The target is a SnoaL-like domain-containing protein from Sphingomonadaceae, and the binder is an antibody Fv.

Target sequence: MTVSGLTDREQIYDLKVRYGRAVDTYDTDLMRSCFTEGATWRYDPIGGEGQLMRGWDEFSIFWAQMQEPMQCTHQFTNFTFDIQGDDAAYSCLLLAQHWPRDADFAGGKVPLFTVGGRYDSRARRTKSGWRIYEHRETTLWECGEAGAIWGQSG

Starting Fv: VH: QVQLQESGPGLVKPSQTLSLTCTVSGGSANDILVRDSWIRQPPGKGLEWIGVILFGGISFYSPSLKSRVSISWDTSKNQFSLKLSSVTPADTAVYYCARSYFGKTGKGENYWGQGTMVTVSS VL: QSALTQPPSVSGTPGQSVTISCAGANNNGRRLYGVSWYQQLPGTAPKLMIYKDNKRSSGIPDRFSGSKSGNTASLTISGLQAEDEADYYCASIEYFFTVVFGTGTKLTVL

Predicted complex (target, then binder):
């Protein structure tokens, strides 16, 4: 399904914006709508290589464990596209901020965790529109207090 | 009260696959933020993290072991298992299973099994 | 995945304070997140003492405290007692769900 008058790169950009909205609002149905059924996910840490997740069943558990303790914003810039018919590769830069879901902003000292990263992903055109089938995020830099969000509860 | 117990053979021959099971008993409703881990400790040496299985079956492994290790969950038996292939005497260790909870406010649970000694020898 | 660096041993006399350090590698890709400290008595499983850098587990005396500054975490044991003689391990969350332990420190109470 396409919006009249949008190019393929505009539609893929809108797909990535939908992904960002899904992660920032913890909307599991919206997140699932961004991907093909057999999609893969990989999140590479600084200087390393992340483990591949295949299909929604594997990703959904990771997704819940990352999302339940946090709130976040994701900003994407500097897109590039290589579109070949019904298949596309795209990349963009990421600036993401994370903080604990139970944070109290009164007083102004919220533990923050910031990621500067890059997405390198592939999408394909389906009868329902463009969908991501290969999702890769690489962390280029980070700072702050990841442990305040995802640390072991004692 | 959650309790964990490791089980499996105490002696494994080189080149075989080490297979251990951790039985989880006690506790209440499933919690999606549960993380179940295997850790080992060679005699006289420090702790080495092997890997974790998240609730629902996705596993993450130590980079140094990931080519030889798998961790899986058996819902019907409330158990998770470690398989370590192509063992050598360097894999001789006490093996622990553990359950931790992450990201939860007000729930501080960290449980370890008593450990089981596995010797890799001819 | 390199272990976090701890001193092999530390010692102290009853009533004094000791500090055990735990350092990540240089800032090329290793950060300390959600540091935990474990006490291991001979022949037993590790016991969680400190989590999320500086929070004590239930039942742990307040003479055990944790802190983190930069890429170094510390466990401080004040009012040292003979029963504190044990091995101590730090642990940190690596990116996402992997964990790394420290090399371990033997505390001797003289």
């Amino acid at each position: 399904m396409t919006v009249s008058g949008l190019t393929d790169r505009e539609q893929i950009y809108d797909l990535k914006v939908r992904y960002g909205r899904a992660v920032d609002t913890y909307d599991t149905d919206l997140m699932r709508s961004c991907f093909t059924e057999g999609a893969t996910w990989r999140y590479d840490p600084i200087g390393g290589e992340g483990q591949l997740m295949r299909g929604w069943d594997e990703f959904s558990i990771f997704w819940a464990q990352m999302q339940e303790p946090m709130q976040c914003t994701h900003q994407f810039t500097n897109f590039t596209f290589d579109i070949q018919g019904d298949d596309a590769a795209y990349s963009c830069l990421l600036l993401a901020q994370h903080w604990p879901r139970d944070a109290d902003f009164a007083g102004g000292k919220v533990p923050l965790f910031t990621v500067g990263g890059r997405y390198d992903s592939r999408a394909r055109r389906t009868k329902s529109g463009w969908r991501i089938y290969e999702h890769r995020e690489t962390t280029l830099w980070e700072c702050g207090e990841a442990g305040a969000i995802w640390g072991q509860s004692g | 009260q959650v309790q964990l117990q490791e089980s499996g053979p105490g002696l494994v021959k080189p080149s075989q696959t080490l297979s251990l099971t951790c039985t989880v008993s006690g506790g209440s409703a499933n919690d999606i933020l549960v993380r179940d881990s295997w850790i080992r400790q060679p005699p006289g040496k420090g702790l080495e993290w092997i890997g974790v299985i998240l609730f629902g079956g996705i596993s993450f492994y130590s980079p140094s072991l990931k080519s030889r290790v798998s961790i899986s969950w058996d819902t019907s038996k409330n158990q998770f298992s470690l398989k370590l292939s192509s063992v050598t005497p360097a894999d001789t260790a006490v093996y622990y299973c553990a359950r931790s909870y992450f990201g939860k406010t007000g729930k501080g649970e960290n449980y370890w099994g008593q450990g089981t000694m596995v010797t890799v020898s001819s | 995945q390199s272990a976090l660096t701890q001193p092999p041993s530390v010692s102290g006399t009853p009533g004094q304070s000791v500090t055990i350090s735990c350092a990540g590698a240089n800032n090329n890709g290793r950060r300390l997140y959600g540091v935990s400290w474990y006490q291991q008595l001979p022949g037993t499983a590790p016991k969680l003492m400190i989590y999320k850098d500086n929070k004590r587990s239930s039942g742990i005396p307040d003479r055990f405290s944790g802190s983190k500054s930069g890429n170094t975490a510390s466990l401080t044991i004040s009012g040292l007692q003979a029963e504190d003689e044990a091995d101590y391990y730090c642990a940190s969350i690596e990116y996402f769900f992997t964990v790394v332990f420290g090399t371990g420190t033997k505390l001797t109470v003289l």

The site includes a helical face running from Glu58 to Glu68, a neighboring stretch from Tyr43 to Met53, and the C-terminal segment from Glu142 to Gly154. Antibody residues carry H: or L: for the heavy or light chain, while target residues have no prefix. Numbering is sequential along each chain.

All structures and effects on binding described here come from computation, not experiment. Each design is compared with the parent sequence, the best one so far.

## Design 1

For the H:F60N and L:Y33L variant, we'd expect binding to be much weaker than the parent's. In the parent, H:Phe60 rests against Gln51, while L:Tyr33 contacts Phe113 and Ala146 and hydrogen-bonds to Glu142. The variant cannot be placed reliably. Losing two aromatic rings is a plausible cause, though their effects cannot be separated.

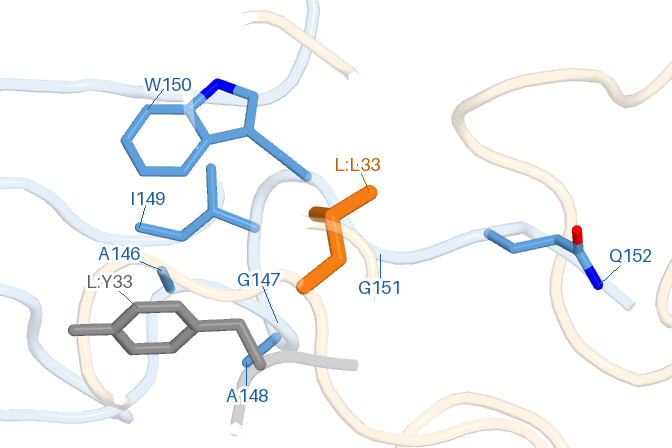
L:Y33L, overlaid on the parent's pose near Ala146 to Gln152, with the old side chain gray, the new one orange and target residues blue. Each close-up shows one of several predicted models, with close polar atoms joined by dashes; the text counts only contacts that most of the models share.

## Design 2

Taken together, H:I58Q and L:G29F appear to disfavor binding in the model. H:Ile58 lies against Met53, Glu58 and Ile61, and the more polar glutamine loses Ile61. L:Phe29 reaches Ile46, where glycine had no stable contact, but interactions with Met66, Gly151 and Ser153 disappear elsewhere. The new contact apparently cannot offset the losses.

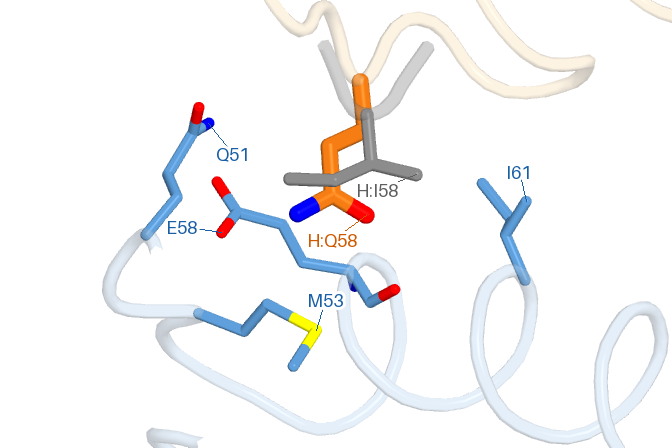
H:I58Q beside Gln51, Met53, Glu58 and Ile61.

## Design 3

The L:G29R and L:Y33N variant is predicted to bind less avidly than the parent. L:Arg29 only grazes Ile46 and Gly47. L:Asn33 keeps Ala146 but gives up Phe113 and the hydrogen bond to Glu142, suggesting that a short polar side chain lacks the reach of tyrosine.

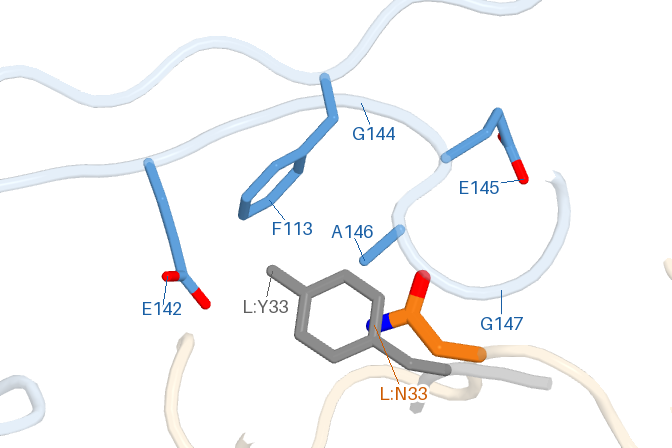
L:Y33N with Phe113, Glu142 and Ala146.

## Design 4

The call for H:S59T with L:F97I is that predicted binding is sharply down. The parent's H:Ser59 makes a backbone hydrogen bond with Gln51, and L:Phe97 covers Phe62, Gln65 and Met66. No dependable pose emerges for the variant. Isoleucine may cover this largely hydrophobic patch poorly, but the threonine could also contribute.

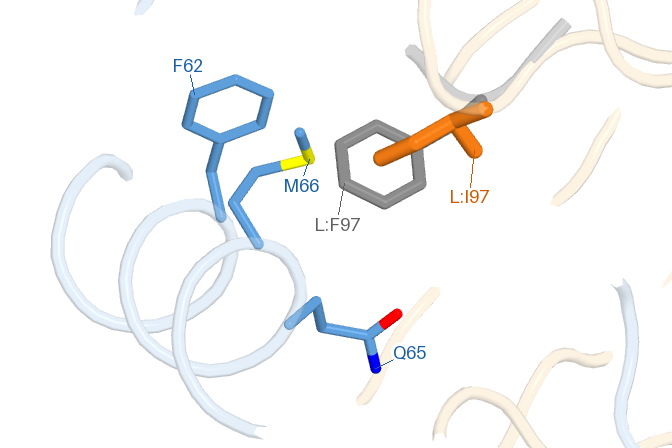
L:F97I facing Phe62, Gln65 and Met66.

## Design 5

With H:N30S and H:F102I, the Fv is modelled to associate far more readily than the parent. Neither residue at H:30 holds a steady target contact. In CDR-H3, H:Phe102 lay against Gly151 and Gln152, whereas isoleucine meets Gln65 and Trp150.

H:Gly108 also gains a backbone hydrogen bond with Ser153, and H:Asn110 and L:Leu48 take over from L:Tyr51 against Gly154. The smaller side chain may let the target's tail settle better, although neither mutation is tested alone. Both are carried forward into the new parent sequence.

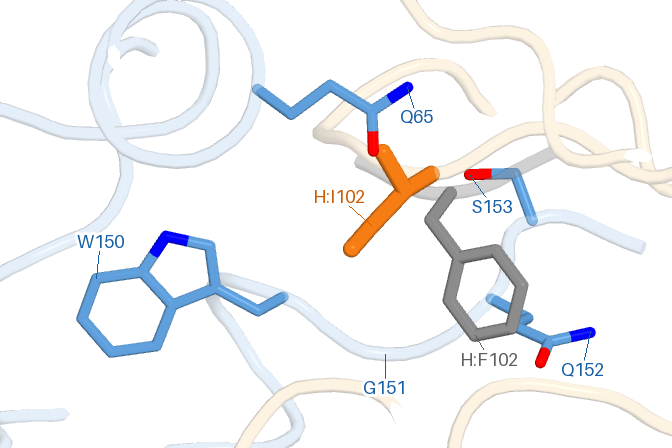
H:F102I among Gln65, Trp150, Gly151 and Gln152.

## Design 6

For H:S59T with H:G108T, we'd expect much weaker binding than the new parent's. Both original residues form backbone hydrogen bonds, H:Ser59 with Gln51 and H:Gly108 with Ser153. The variant's placement is uncertain, but glycine allows backbone shapes that branched threonine resists, so CDR-H3 may lose its fit.

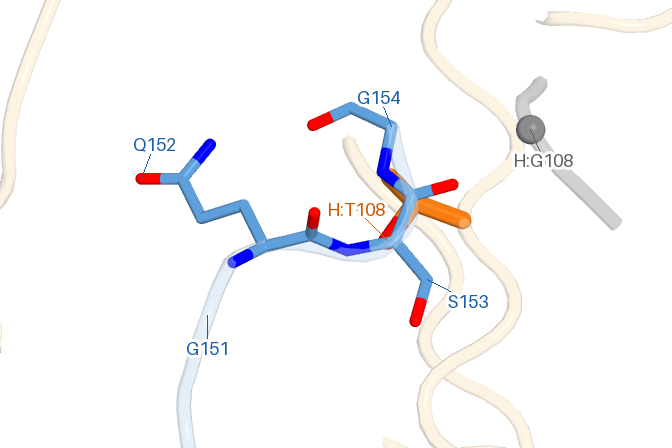
H:G108T, overlaid on the parent's pose near Gly151 to Gly154.

## Design 7

As a pair, H:L54Y and L:R31L are predicted to disfavor binding strongly. H:Leu54 sits against Ile61 and Gln65, while L:Arg31 only brushes Glu142. Tyrosine might crowd the helix, and leucine removes a positive charge near an acidic residue. Without a trustworthy pose, both explanations remain conjecture.

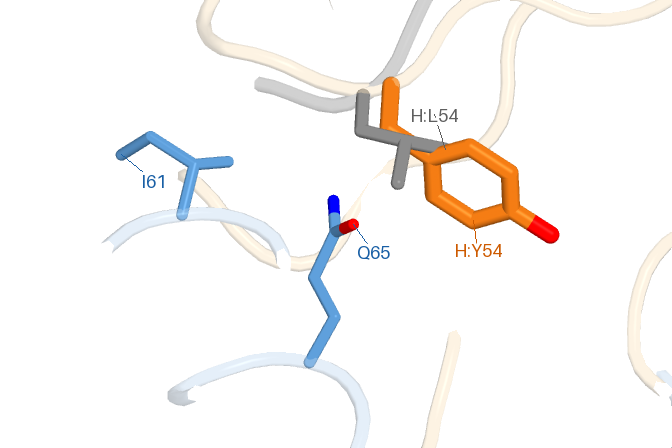
H:L54Y next to Ile61 and Gln65.

## Design 8

The H:S59T and H:T105N variant is expected to bind less avidly than the parent. H:Thr59 preserves the backbone bond to Gln51, but H:Asn105 loses the one H:Thr105 made to Ser153. H:Tyr101 and H:Gly108 also lose their bonds to Ser153. This points to a loosened tail, though it does not clear H:S59T.

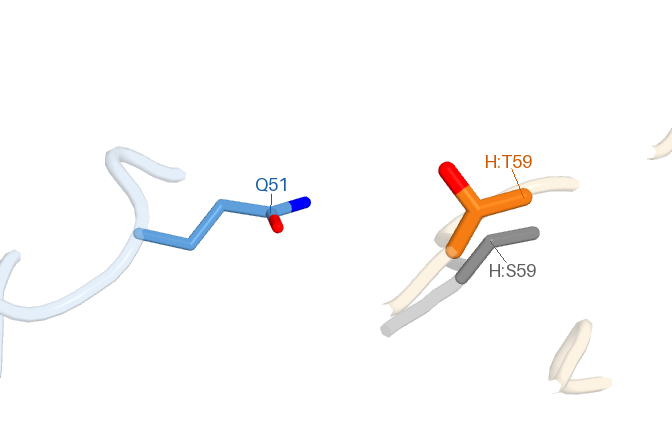
H:S59T beside Gln51.

## Design 9

For H:L54I with H:F60A, the computed call is a large drop in binding. Isoleucine retains leucine's contacts with Ile61 and Gln65, but alanine scarcely reaches Gln51, where the phenyl ring used to rest. Contacts with Trp150 and Met66 also lapse elsewhere. As in design 1, the missing ring is a reasonable suspect.

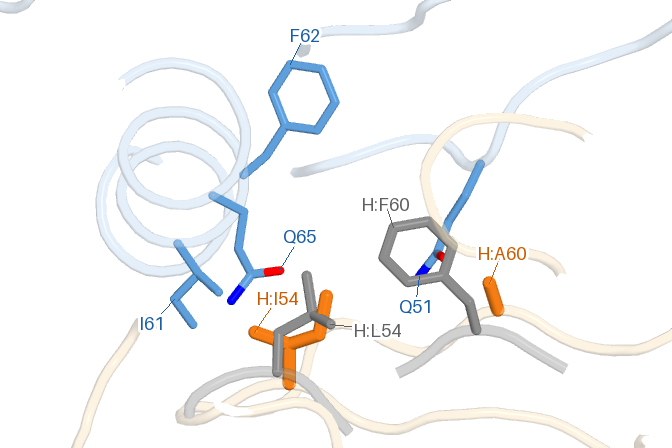
H:L54I and H:F60A with Gln51, Ile61, Phe62 and Gln65.

## Design 10

Carrying H:L33V and L:Y95F, the Fv is modelled to associate far less readily than the parent. H:Leu33 spans Gln65 and Glu68, but the shorter valine reaches only Glu68. L:Phe95 keeps Pro45 and adds Tyr43, while CDR-H3 loses contacts with Trp150 and Gly154. Extra light-chain packing seems not to compensate for the heavy-chain losses.

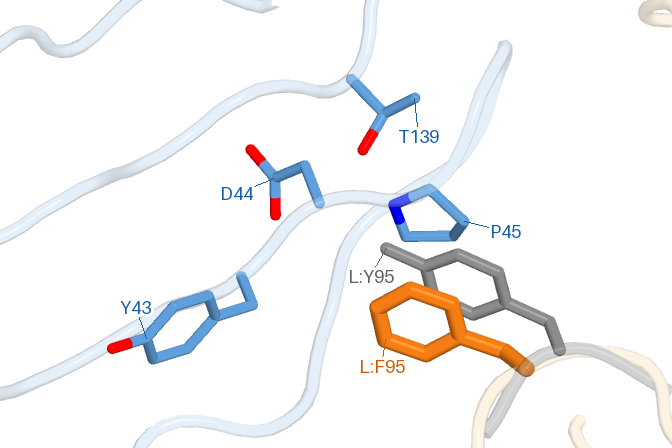
L:Y95F near Tyr43, Asp44 and Pro45.

## Design 11

For the H:R35T and L:G29Y variant, we'd expect binding to be far weaker than the parent's. H:Arg35 hydrogen-bonds to Gln65, which threonine hardly reaches. L:Tyr29 picks up Ile46, much as phenylalanine did in design 2. That peripheral contact may be worth less than a long hydrogen-bond donor at the center of the site.

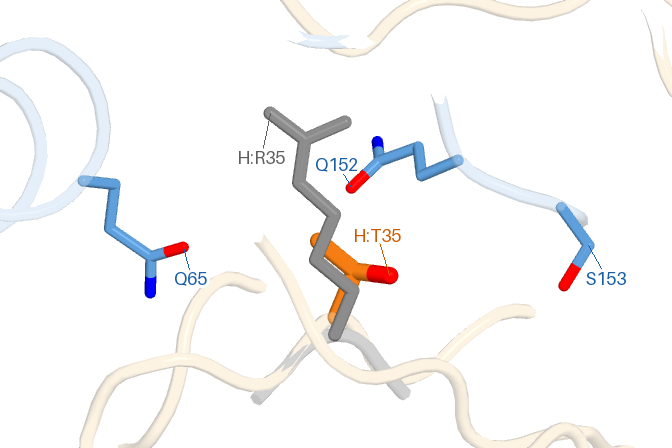
H:R35T with Gln65, Gln152 and Ser153.

## Design 12

Taken together, L:K52R and L:Y95E appear to disfavor binding heavily in the model. L:Arg52 keeps Gly151 and adds a hydrogen bond to the Ala148 backbone, and L:Glu95 still meets Pro45. H:Ile102 loses Trp150, but the contacts do not readily explain so large a fall. Putting a charge against nonpolar Pro45 may be costly.

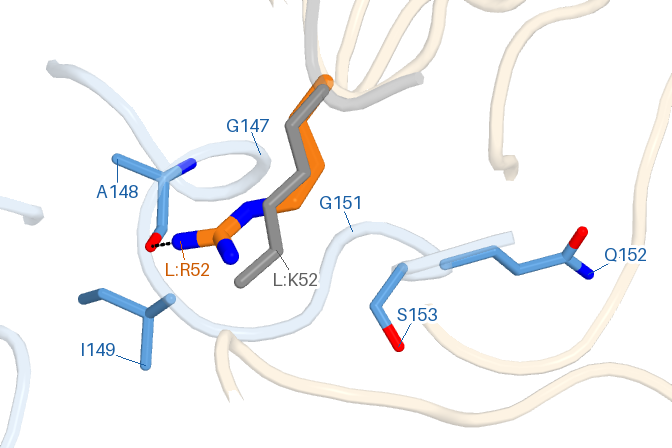
L:K52R alongside Ala148, Gly151 and Gln152.

## Design 13

The H:S59L and H:S100T variant is predicted to bind much less avidly than the parent. H:Ser59 makes its backbone bond with Gln51, and H:Ser100 hydrogen-bonds to Gln152. Both replacements add bulk, perhaps where there is little room, but the variant yields no reliable structure in which to check this.

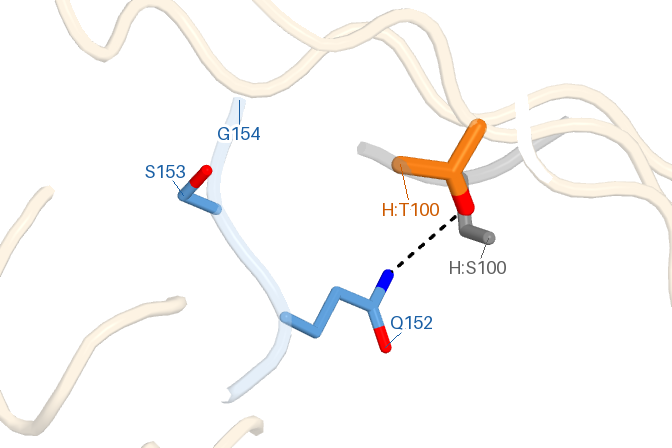
H:S100T near Gln152, Ser153 and Gly154.

## Design 14

The call for H:I32V with L:G34R is that predicted binding falls steeply. H:Ile32 contacts Ala64 and Glu68 and makes a backbone hydrogen bond with Gln65, while L:Gly34 skims Gly147. The variant's binding mode is unresolved. Arginine may not fit the space left by glycine, and valine offers the helix less surface.

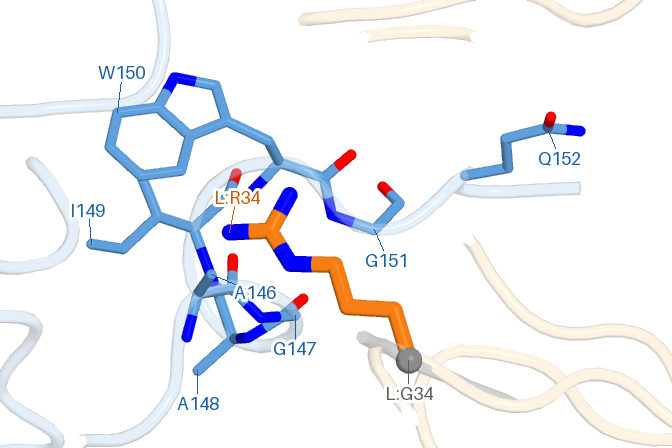
L:G34R, overlaid on the parent's pose near Ala146 to Gln152.

## Design 15

With H:F55G and L:K52S, the Fv is modelled to associate more readily than the parent. H:Phe55 leaned on Ile61, whereas glycine makes only glancing contact. In CDR-L2, L:Ser52 keeps lysine's contact with Gly151 and adds a backbone-to-backbone hydrogen bond to it.

H:Arg35 now bonds to the Gln152 backbone, and H:Ser100 switches from Gln152 to the Ser153 backbone. Meanwhile, H:Tyr101 loses its backbone pairing with Ser153 and H:Ile102 loses Trp150, so neither interaction seems essential. Smaller side chains may let the tail reseat, but neither mutation can take sole credit. Both join the parent sequence.

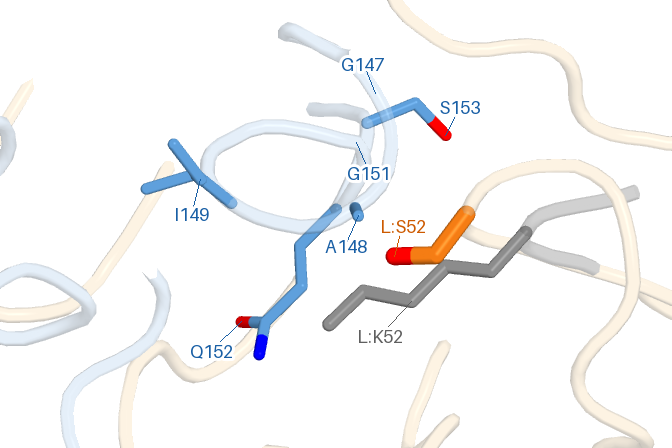
L:K52S alongside Gly151, Gln152 and Ser153.

## Design 16

For H:G103L with L:Y95L, we'd expect weaker binding than the updated parent's. H:Gly103 had only marginal contacts, while leucine lies against Gly151 and pairs with its backbone. However, L:Ser52 loses its own bond to Gly151, and L:Ser36 loses one to Ser153. L:Leu95 keeps Pro45 but forfeits tyrosine's packing and hydrogen bond with Tyr43. These losses plausibly outweigh the gains.

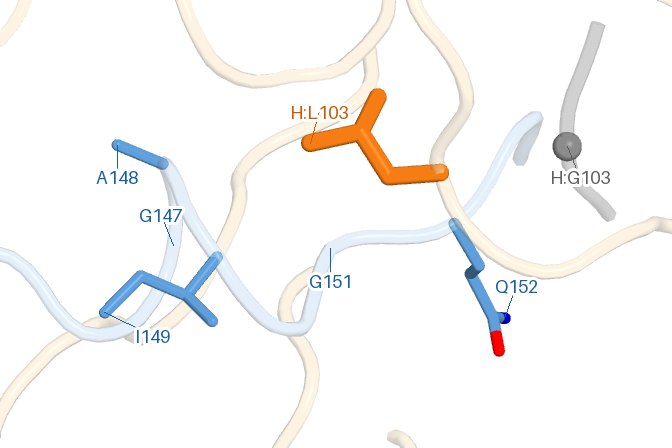
H:G103L near Gly147, Gly151 and Gln152, with the parent overlaid on the variant's pose.

## What the predictions favor

The best overall is design 15, which carries H:N30S, H:F55G, H:F102I and L:K52S. Its interface is confidently modelled, and it is predicted to bind far better than the starting Fv.

Final Fv: VH: QVQLQESGPGLVKPSQTLSLTCTVSGGSASDILVRDSWIRQPPGKGLEWIGVILGGGISFYSPSLKSRVSISWDTSKNQFSLKLSSVTPADTAVYYCARSYIGKTGKGENYWGQGTMVTVSS VL: QSALTQPPSVSGTPGQSVTISCAGANNNGRRLYGVSWYQQLPGTAPKLMIYSDNKRSSGIPDRFSGSKSGNTASLTISGLQAEDEADYYCASIEYFFTVVFGTGTKLTVL

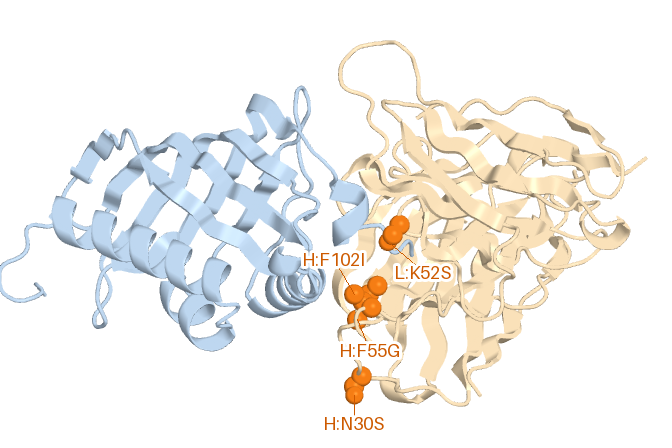
The whole final complex, with the target pale blue, the binder pale orange and side chains that differ from the start as orange spheres.

Because mutations come in pairs, preferences at single positions are inferences. Along the target's helix, the predictions favor full-length aliphatic side chains at H:Ile32, H:Leu33, H:Leu54 and H:Ile58, with H:Arg35 bridging Gln65 and the Gln152 backbone. They also favor aromatic rings: H:Phe60 on Gln51, L:Phe96 and L:Phe97 on Phe62 and Met66, and the hydrogen-bonding L:Tyr33 and L:Tyr95 at Glu142 and Tyr43, respectively.

Around the tail from Gly151 to Gly154, they favor compact residues and hydrogen bonds, with serines at H:37, H:100, L:36 and L:52, glycines at H:108 and L:34, and isoleucine over phenylalanine at H:102. They argue against crowding this tail, enlarging H:Ser59, shortening H:Arg35, removing the anchoring rings, or trading central contacts for a peripheral one at Ile46.